Antibody Fv variants against a bacterial DNA-binding protein

Target, a bacterial DNA-binding protein: METLALTPKDVIERYPALTRSEGTLANWRNRKIGPRYFRIGRRVVYRPSDIENFLFHAPVMTSDSLED

Starting Fv, numbered sequentially along each chain: VH: EVQLVQSGAEVKKPGSSVKVSCKASGGTFSNYLYNWVRQAPGQGLEWMGGIIRIYGILNYAQKFQGRVTITADESTSTAYMELSSLRSEDTAVYFCARSSKDSFTLSAIWGQGTMVTVSS VL: QSVLTQPPSASGTPGLRVTISCSGSSSNDISSPVNWYQHLPGTAPKLLIHSNSKRLSGVPDRFSGSKSGTSASLAISGLQSEDEADYYCAALELRSLANVFGGGTKLTVL

All structures and outcomes here come from computational prediction, not from measurement.

1. The variant has leucine in place of heavy-chain Ile57, tryptophan in place of heavy-chain Ser103, tyrosine in place of light-chain Pro33 and serine in place of light-chain Arg95. It is predicted to weaken binding, so the starting design stays. Neither design is placed reliably on the target, leaving no contacts to explain the difference.

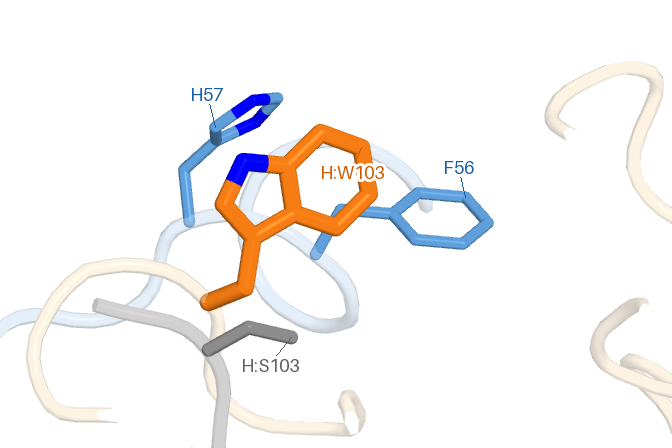
Tryptophan in place of heavy-chain Ser103, with the old side chain gray, the new one orange, and target Phe56 and His57 blue. Throughout, dashed lines are the polar contacts of just the one model drawn; the text counts only contacts that most of the models share.

2. Isoleucine in place of heavy-chain Leu58, arginine in place of heavy-chain Lys101 and methionine in place of heavy-chain Asp102 are together predicted to strengthen binding, and are carried forward. A defined pose emerges, with Arg101 grazing target Ala58 and Val60, and Met102 brushing target Phe54, His57, Ala58 and Pro59. Ile58 makes no lasting contact. Losing a carboxylate may suit this largely nonpolar stretch, though no replacement is isolated.

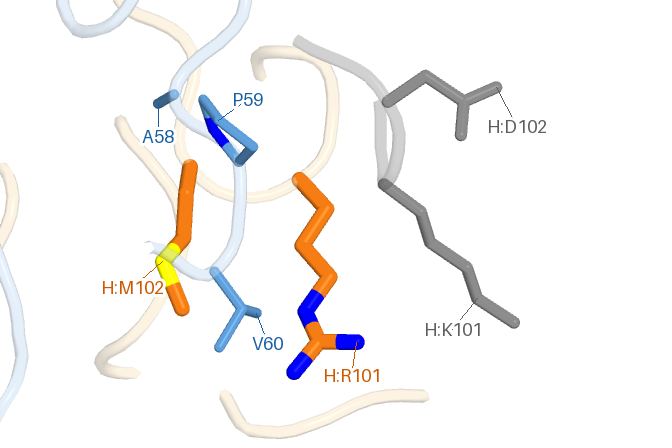
Arginine in place of heavy-chain Lys101 and methionine in place of Asp102, with target Ala58, Pro59 and Val60, the old binder overlaid on the new pose.

3. Leucine in place of both heavy-chain Tyr55 and Phe104, with aspartate in place of light-chain Leu92, is predicted to weaken binding greatly. In the best design so far, Tyr55 rests against target Trp28, Ile33, Gly34 and Phe54, Phe104 against target Phe54 and Leu55, and Leu92 against target Leu55 and Phe56. The variant has no dependable pose, plausibly because it removes two rings and brings a charge to a hydrophobic surface.

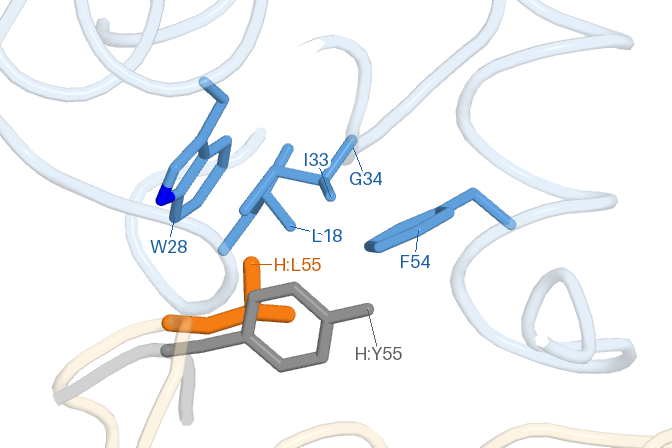
Leucine in place of heavy-chain Tyr55, with target Leu18, Trp28, Ile33, Gly34 and Phe54.

4. The heavy chain takes aspartate in place of Tyr55, asparagine in place of Ser103 and alanine in place of Phe104. Predicted binding is far weaker, and the pose becomes uncertain. The same two rings are removed, probably at the cost of hydrophobic packing, along with the serine that hydrogen-bonds to the backbone of target Phe56.

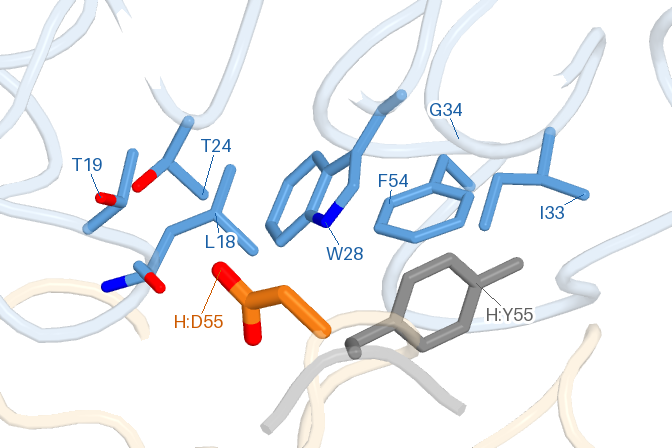
Aspartate in place of heavy-chain Tyr55, overlaid on the earlier pose, with target residues including Trp28, Ile33 and Phe54.

5. Tyrosine in place of heavy-chain Met102, methionine in place of heavy-chain Ser103 and asparagine in place of light-chain Leu94 are predicted to weaken binding sharply. No reliable pose remains. Leu94 ordinarily lies against target Glu52 and Phe56, and a polar amide may cover that ring poorly. The hydrogen bond from Ser103 may also be lost.

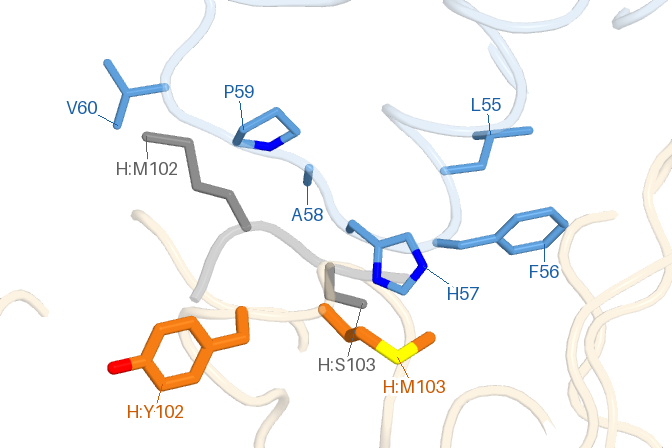
Tyrosine in place of heavy-chain Met102 and methionine in place of Ser103, overlaid on the earlier pose, with target Leu55 through Val60.

6. With valine in place of heavy-chain Tyr55, isoleucine in place of light-chain Leu94 and lysine in place of light-chain Arg95, predicted binding weakens. The variant cannot be placed with confidence. Valine may be too small to span the patch around target Trp28, while the other replacements could disturb Leu94 at target Phe56 and Arg95 at target Pro16.

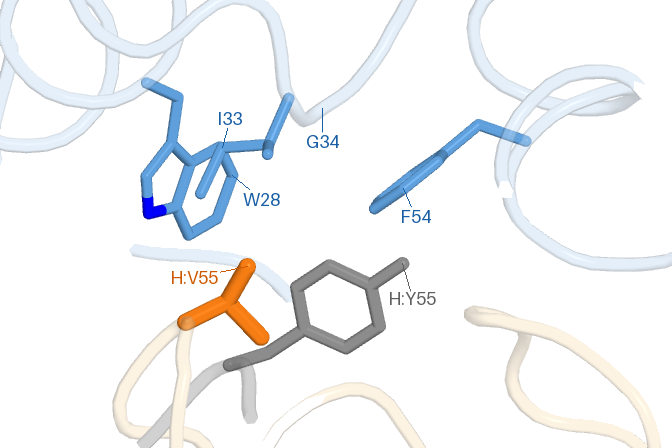
Valine in place of heavy-chain Tyr55, with target Trp28, Ile33, Gly34 and Phe54.

7. This variant combines proline in place of heavy-chain Ile54, phenylalanine in place of heavy-chain Tyr55, threonine in place of light-chain Ser32 and glycine in place of light-chain Ser51. It is predicted to weaken binding, and its pose is unresolved. Beforehand, Ile54 touches target Ile33 and hydrogen-bonds through its backbone to target Arg31, an arrangement proline could distort. Ser32 meets target Phe56, whereas Ser51 only skims target His57.

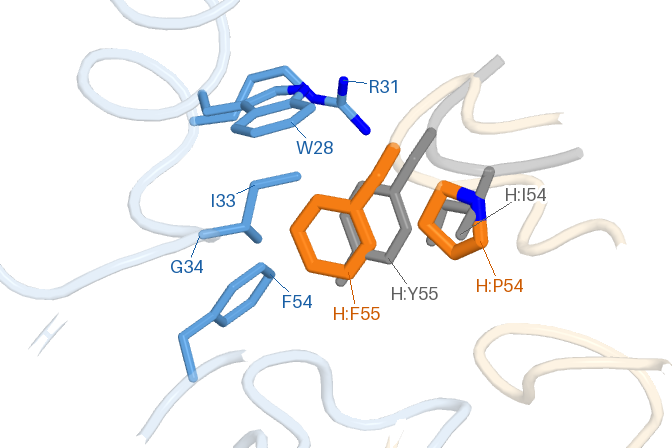
Proline in place of heavy-chain Ile54 and phenylalanine in place of Tyr55, with target Trp28, Arg31, Ile33, Gly34 and Phe54.

8. In the heavy chain, histidine in place of Tyr32 and phenylalanine in place of both Ile52 and Tyr55 are predicted to strengthen binding, giving a new best design so far. Phe55 keeps the tyrosine's packing partners, suggesting that the hydroxyl is dispensable. His32 grazes target Asp68, Phe52 has no consistent contact, and light-chain Arg95 loosens from target Pro16. The contacts do not show which replacement supplies the gain.

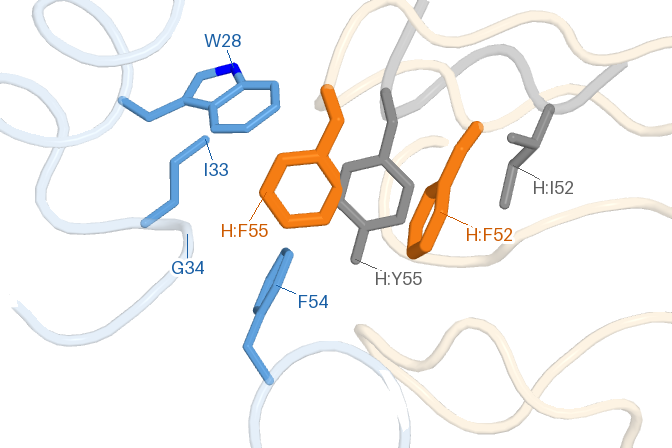
Phenylalanine in place of heavy-chain Ile52 and Tyr55, with target Trp28, Ile33, Gly34 and Phe54.

9. Tryptophan in place of heavy-chain Phe104 leaves predicted binding essentially unchanged and is not adopted here. The larger ring retains target Phe54 and Leu55 and also reaches target Leu18. The site appears to have room for an indole, without clear benefit from the added contact.

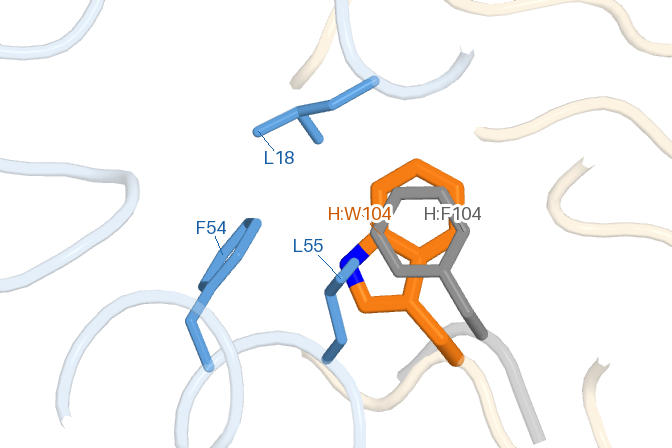
Tryptophan in place of heavy-chain Phe104, with target Leu18, Phe54 and Leu55.

10. Glutamine in place of heavy-chain Gly26, aspartate in place of heavy-chain Ser103 and phenylalanine in place of light-chain Leu92 are predicted to weaken binding. In the best design so far, Ser103 hydrogen-bonds to the backbone of target His57. Asp103 sits against target Phe56 and His57 without that bond, perhaps because a carboxylate cannot donate one. Phe92 still meets target Phe56, and Gln26 stays off the interface. As the pose shifts, light-chain Arg95 regains target Pro16 and light-chain Leu56 loses target Met61.

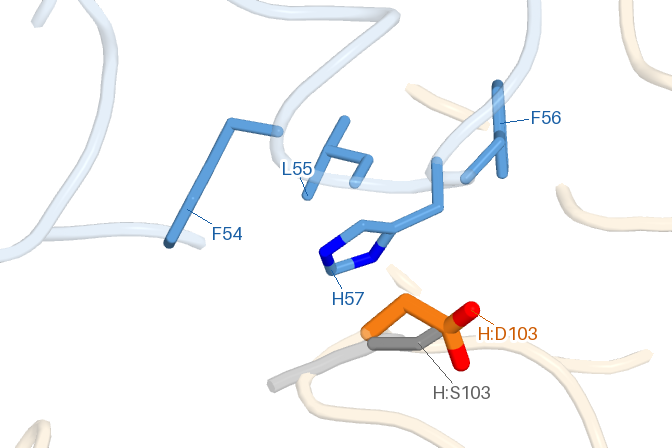
Aspartate in place of heavy-chain Ser103, with target Phe54 through His57, the old binder overlaid on the new pose.

11. The heavy chain receives tyrosine in place of Phe55, valine in place of Phe104 and asparagine in place of Thr105. Binding is predicted to weaken. Tyr55 keeps the same partners, but Val104, presumably too short, loses target Phe54 and Leu55, and Asn105 gives up marginal contact with target Leu55 and Phe56. The pose moves, so that heavy-chain Ser103 bonds to the backbone of target Phe56 and light-chain Leu56 leaves target Met61.

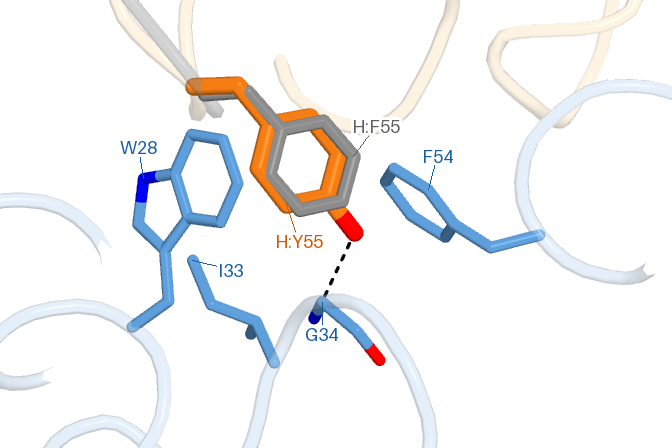
Tyrosine in place of heavy-chain Phe55, with target Trp28, Ile33, Gly34 and Phe54.

12. Valine in place of heavy-chain Ile57, tryptophan in place of heavy-chain Phe104, arginine in place of light-chain Ser31 and tyrosine in place of light-chain Arg95 are predicted to strengthen binding, and all are kept. Where Ser31 only brushed target Phe56, Arg31 forms a salt bridge with target Glu52. Tyr95 trades faint contacts with target Pro16 and Ala17 for packing against target Tyr15. Trp104 again reaches target Leu18, while Val57 eases away from target Leu18 and Trp28. Since tryptophan alone is neutral, the new light-chain contacts are plausible contributors.

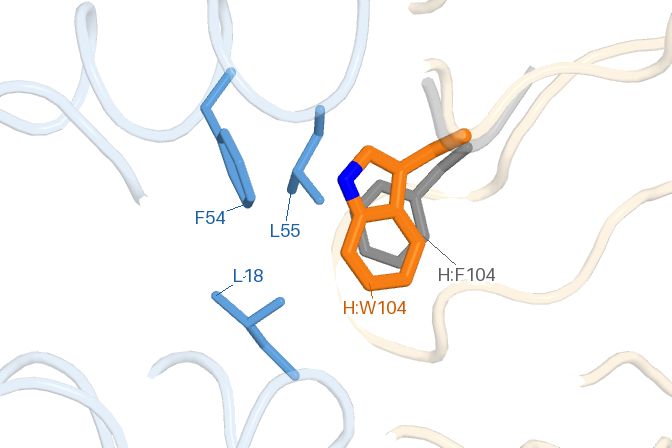
Tryptophan in place of heavy-chain Phe104 in this variant, with target Leu18, Phe54 and Leu55.

13. Arginine in place of heavy-chain Leu33 is predicted to strengthen binding and is carried forward. Neither residue steadily touches the target, so the effect seems indirect. Elsewhere in the heavy chain, Val57 settles against target Trp28 and Asn59 gains a hydrogen bond to the backbone of target Ala17, while Ile54 loses its packing against target Ile33.

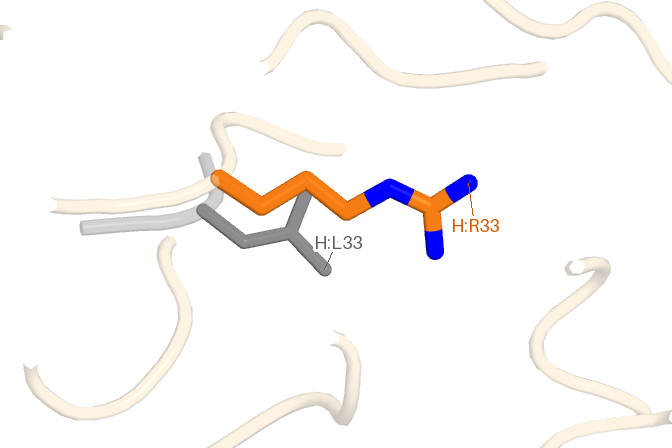
Arginine in place of heavy-chain Leu33, with no target residue near enough to draw.

14. With leucine in place of heavy-chain Asn59, binding is predicted to weaken. Leucine still touches target Ala17, but its side chain cannot hydrogen-bond to that backbone, and the pose shifts. This lone replacement suggests that the polar bond is worth more here than nonpolar contact.

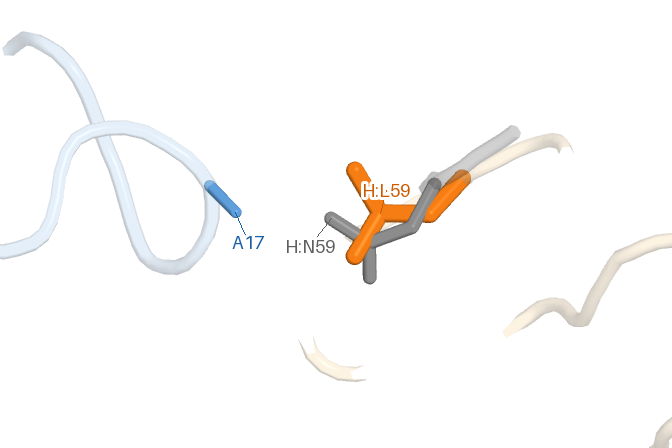
Leucine in place of heavy-chain Asn59, with target Ala17.

15. Leucine in place of heavy-chain Arg101, phenylalanine in place of heavy-chain Met102 and threonine in place of light-chain Ser32 are predicted to weaken binding. By now, neither Arg101 nor Met102 holds a steady contact. Leu101 gains a hydrogen bond from its backbone to target Glu67, Phe102 stays unengaged, and Thr32 keeps the serine's contact with target Phe56. These contacts do not explain the loss.

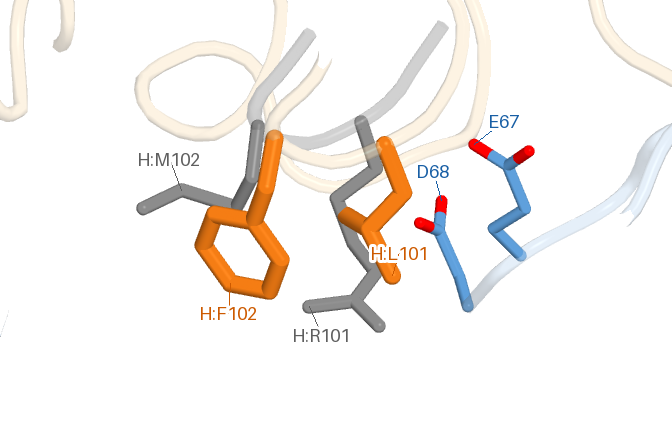
Leucine in place of heavy-chain Arg101 and phenylalanine in place of Met102, with target Glu67 and Asp68.

The best design overall is variant 13, which also carries the replacements of variants 2, 8 and 12. Its interface is modelled with confidence, and its predicted binding is far stronger than that of the starting design.

Final Fv: VH: EVQLVQSGAEVKKPGSSVKVSCKASGGTFSNHRYNWVRQAPGQGLEWMGGIFRIFGVINYAQKFQGRVTITADESTSTAYMELSSLRSEDTAVYFCARSSRMSWTLSAIWGQGTMVTVSS VL: QSVLTQPPSASGTPGLRVTISCSGSSSNDIRSPVNWYQHLPGTAPKLLIHSNSKRLSGVPDRFSGSKSGTSASLAISGLQSEDEADYYCAALELYSLANVFGGGTKLTVL

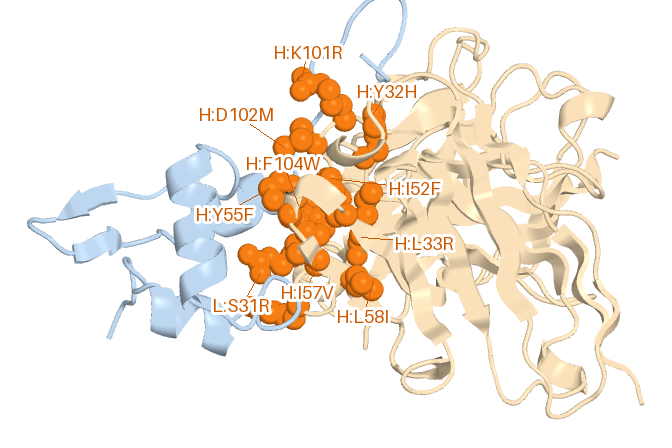
The final complex, with the target pale blue, the binder pale orange and side chains that differ from the start as orange spheres.

The predictions favor a binder that covers the target's hydrophobic helical residues, chiefly Trp28, Phe54, Leu55 and Phe56. Aromatic rings suit two heavy-chain positions: phenylalanine at 55, against target Trp28, Ile33 and Phe54, and phenylalanine or tryptophan at 104, against target Phe54 and Leu55. Light-chain Ser32, Pro33, Leu92 and Leu94 gather small and aliphatic side chains around target Phe56. Light-chain Tyr95 and Leu97 extend the cover to target Tyr15, Ala17 and Leu18, while light-chain His50 and Leu56 meet target Leu66.

Around this core, the favored design has light-chain Arg31 paired with target Glu52, heavy-chain Asn59 bonded to the backbone of target Ala17, and the backbone of heavy-chain Ile54 bonded to target Arg31. Arginine is also favored at heavy-chain 33, despite making no steady contact.

The predictions disfavor leucine at heavy-chain 59. They also disfavor every variant that removes the ring at heavy-chain 55 or 104, or replaces heavy-chain Ser103 or light-chain Ser32, Leu92 or Leu94, although those replacements always come with others and their individual costs remain uncertain.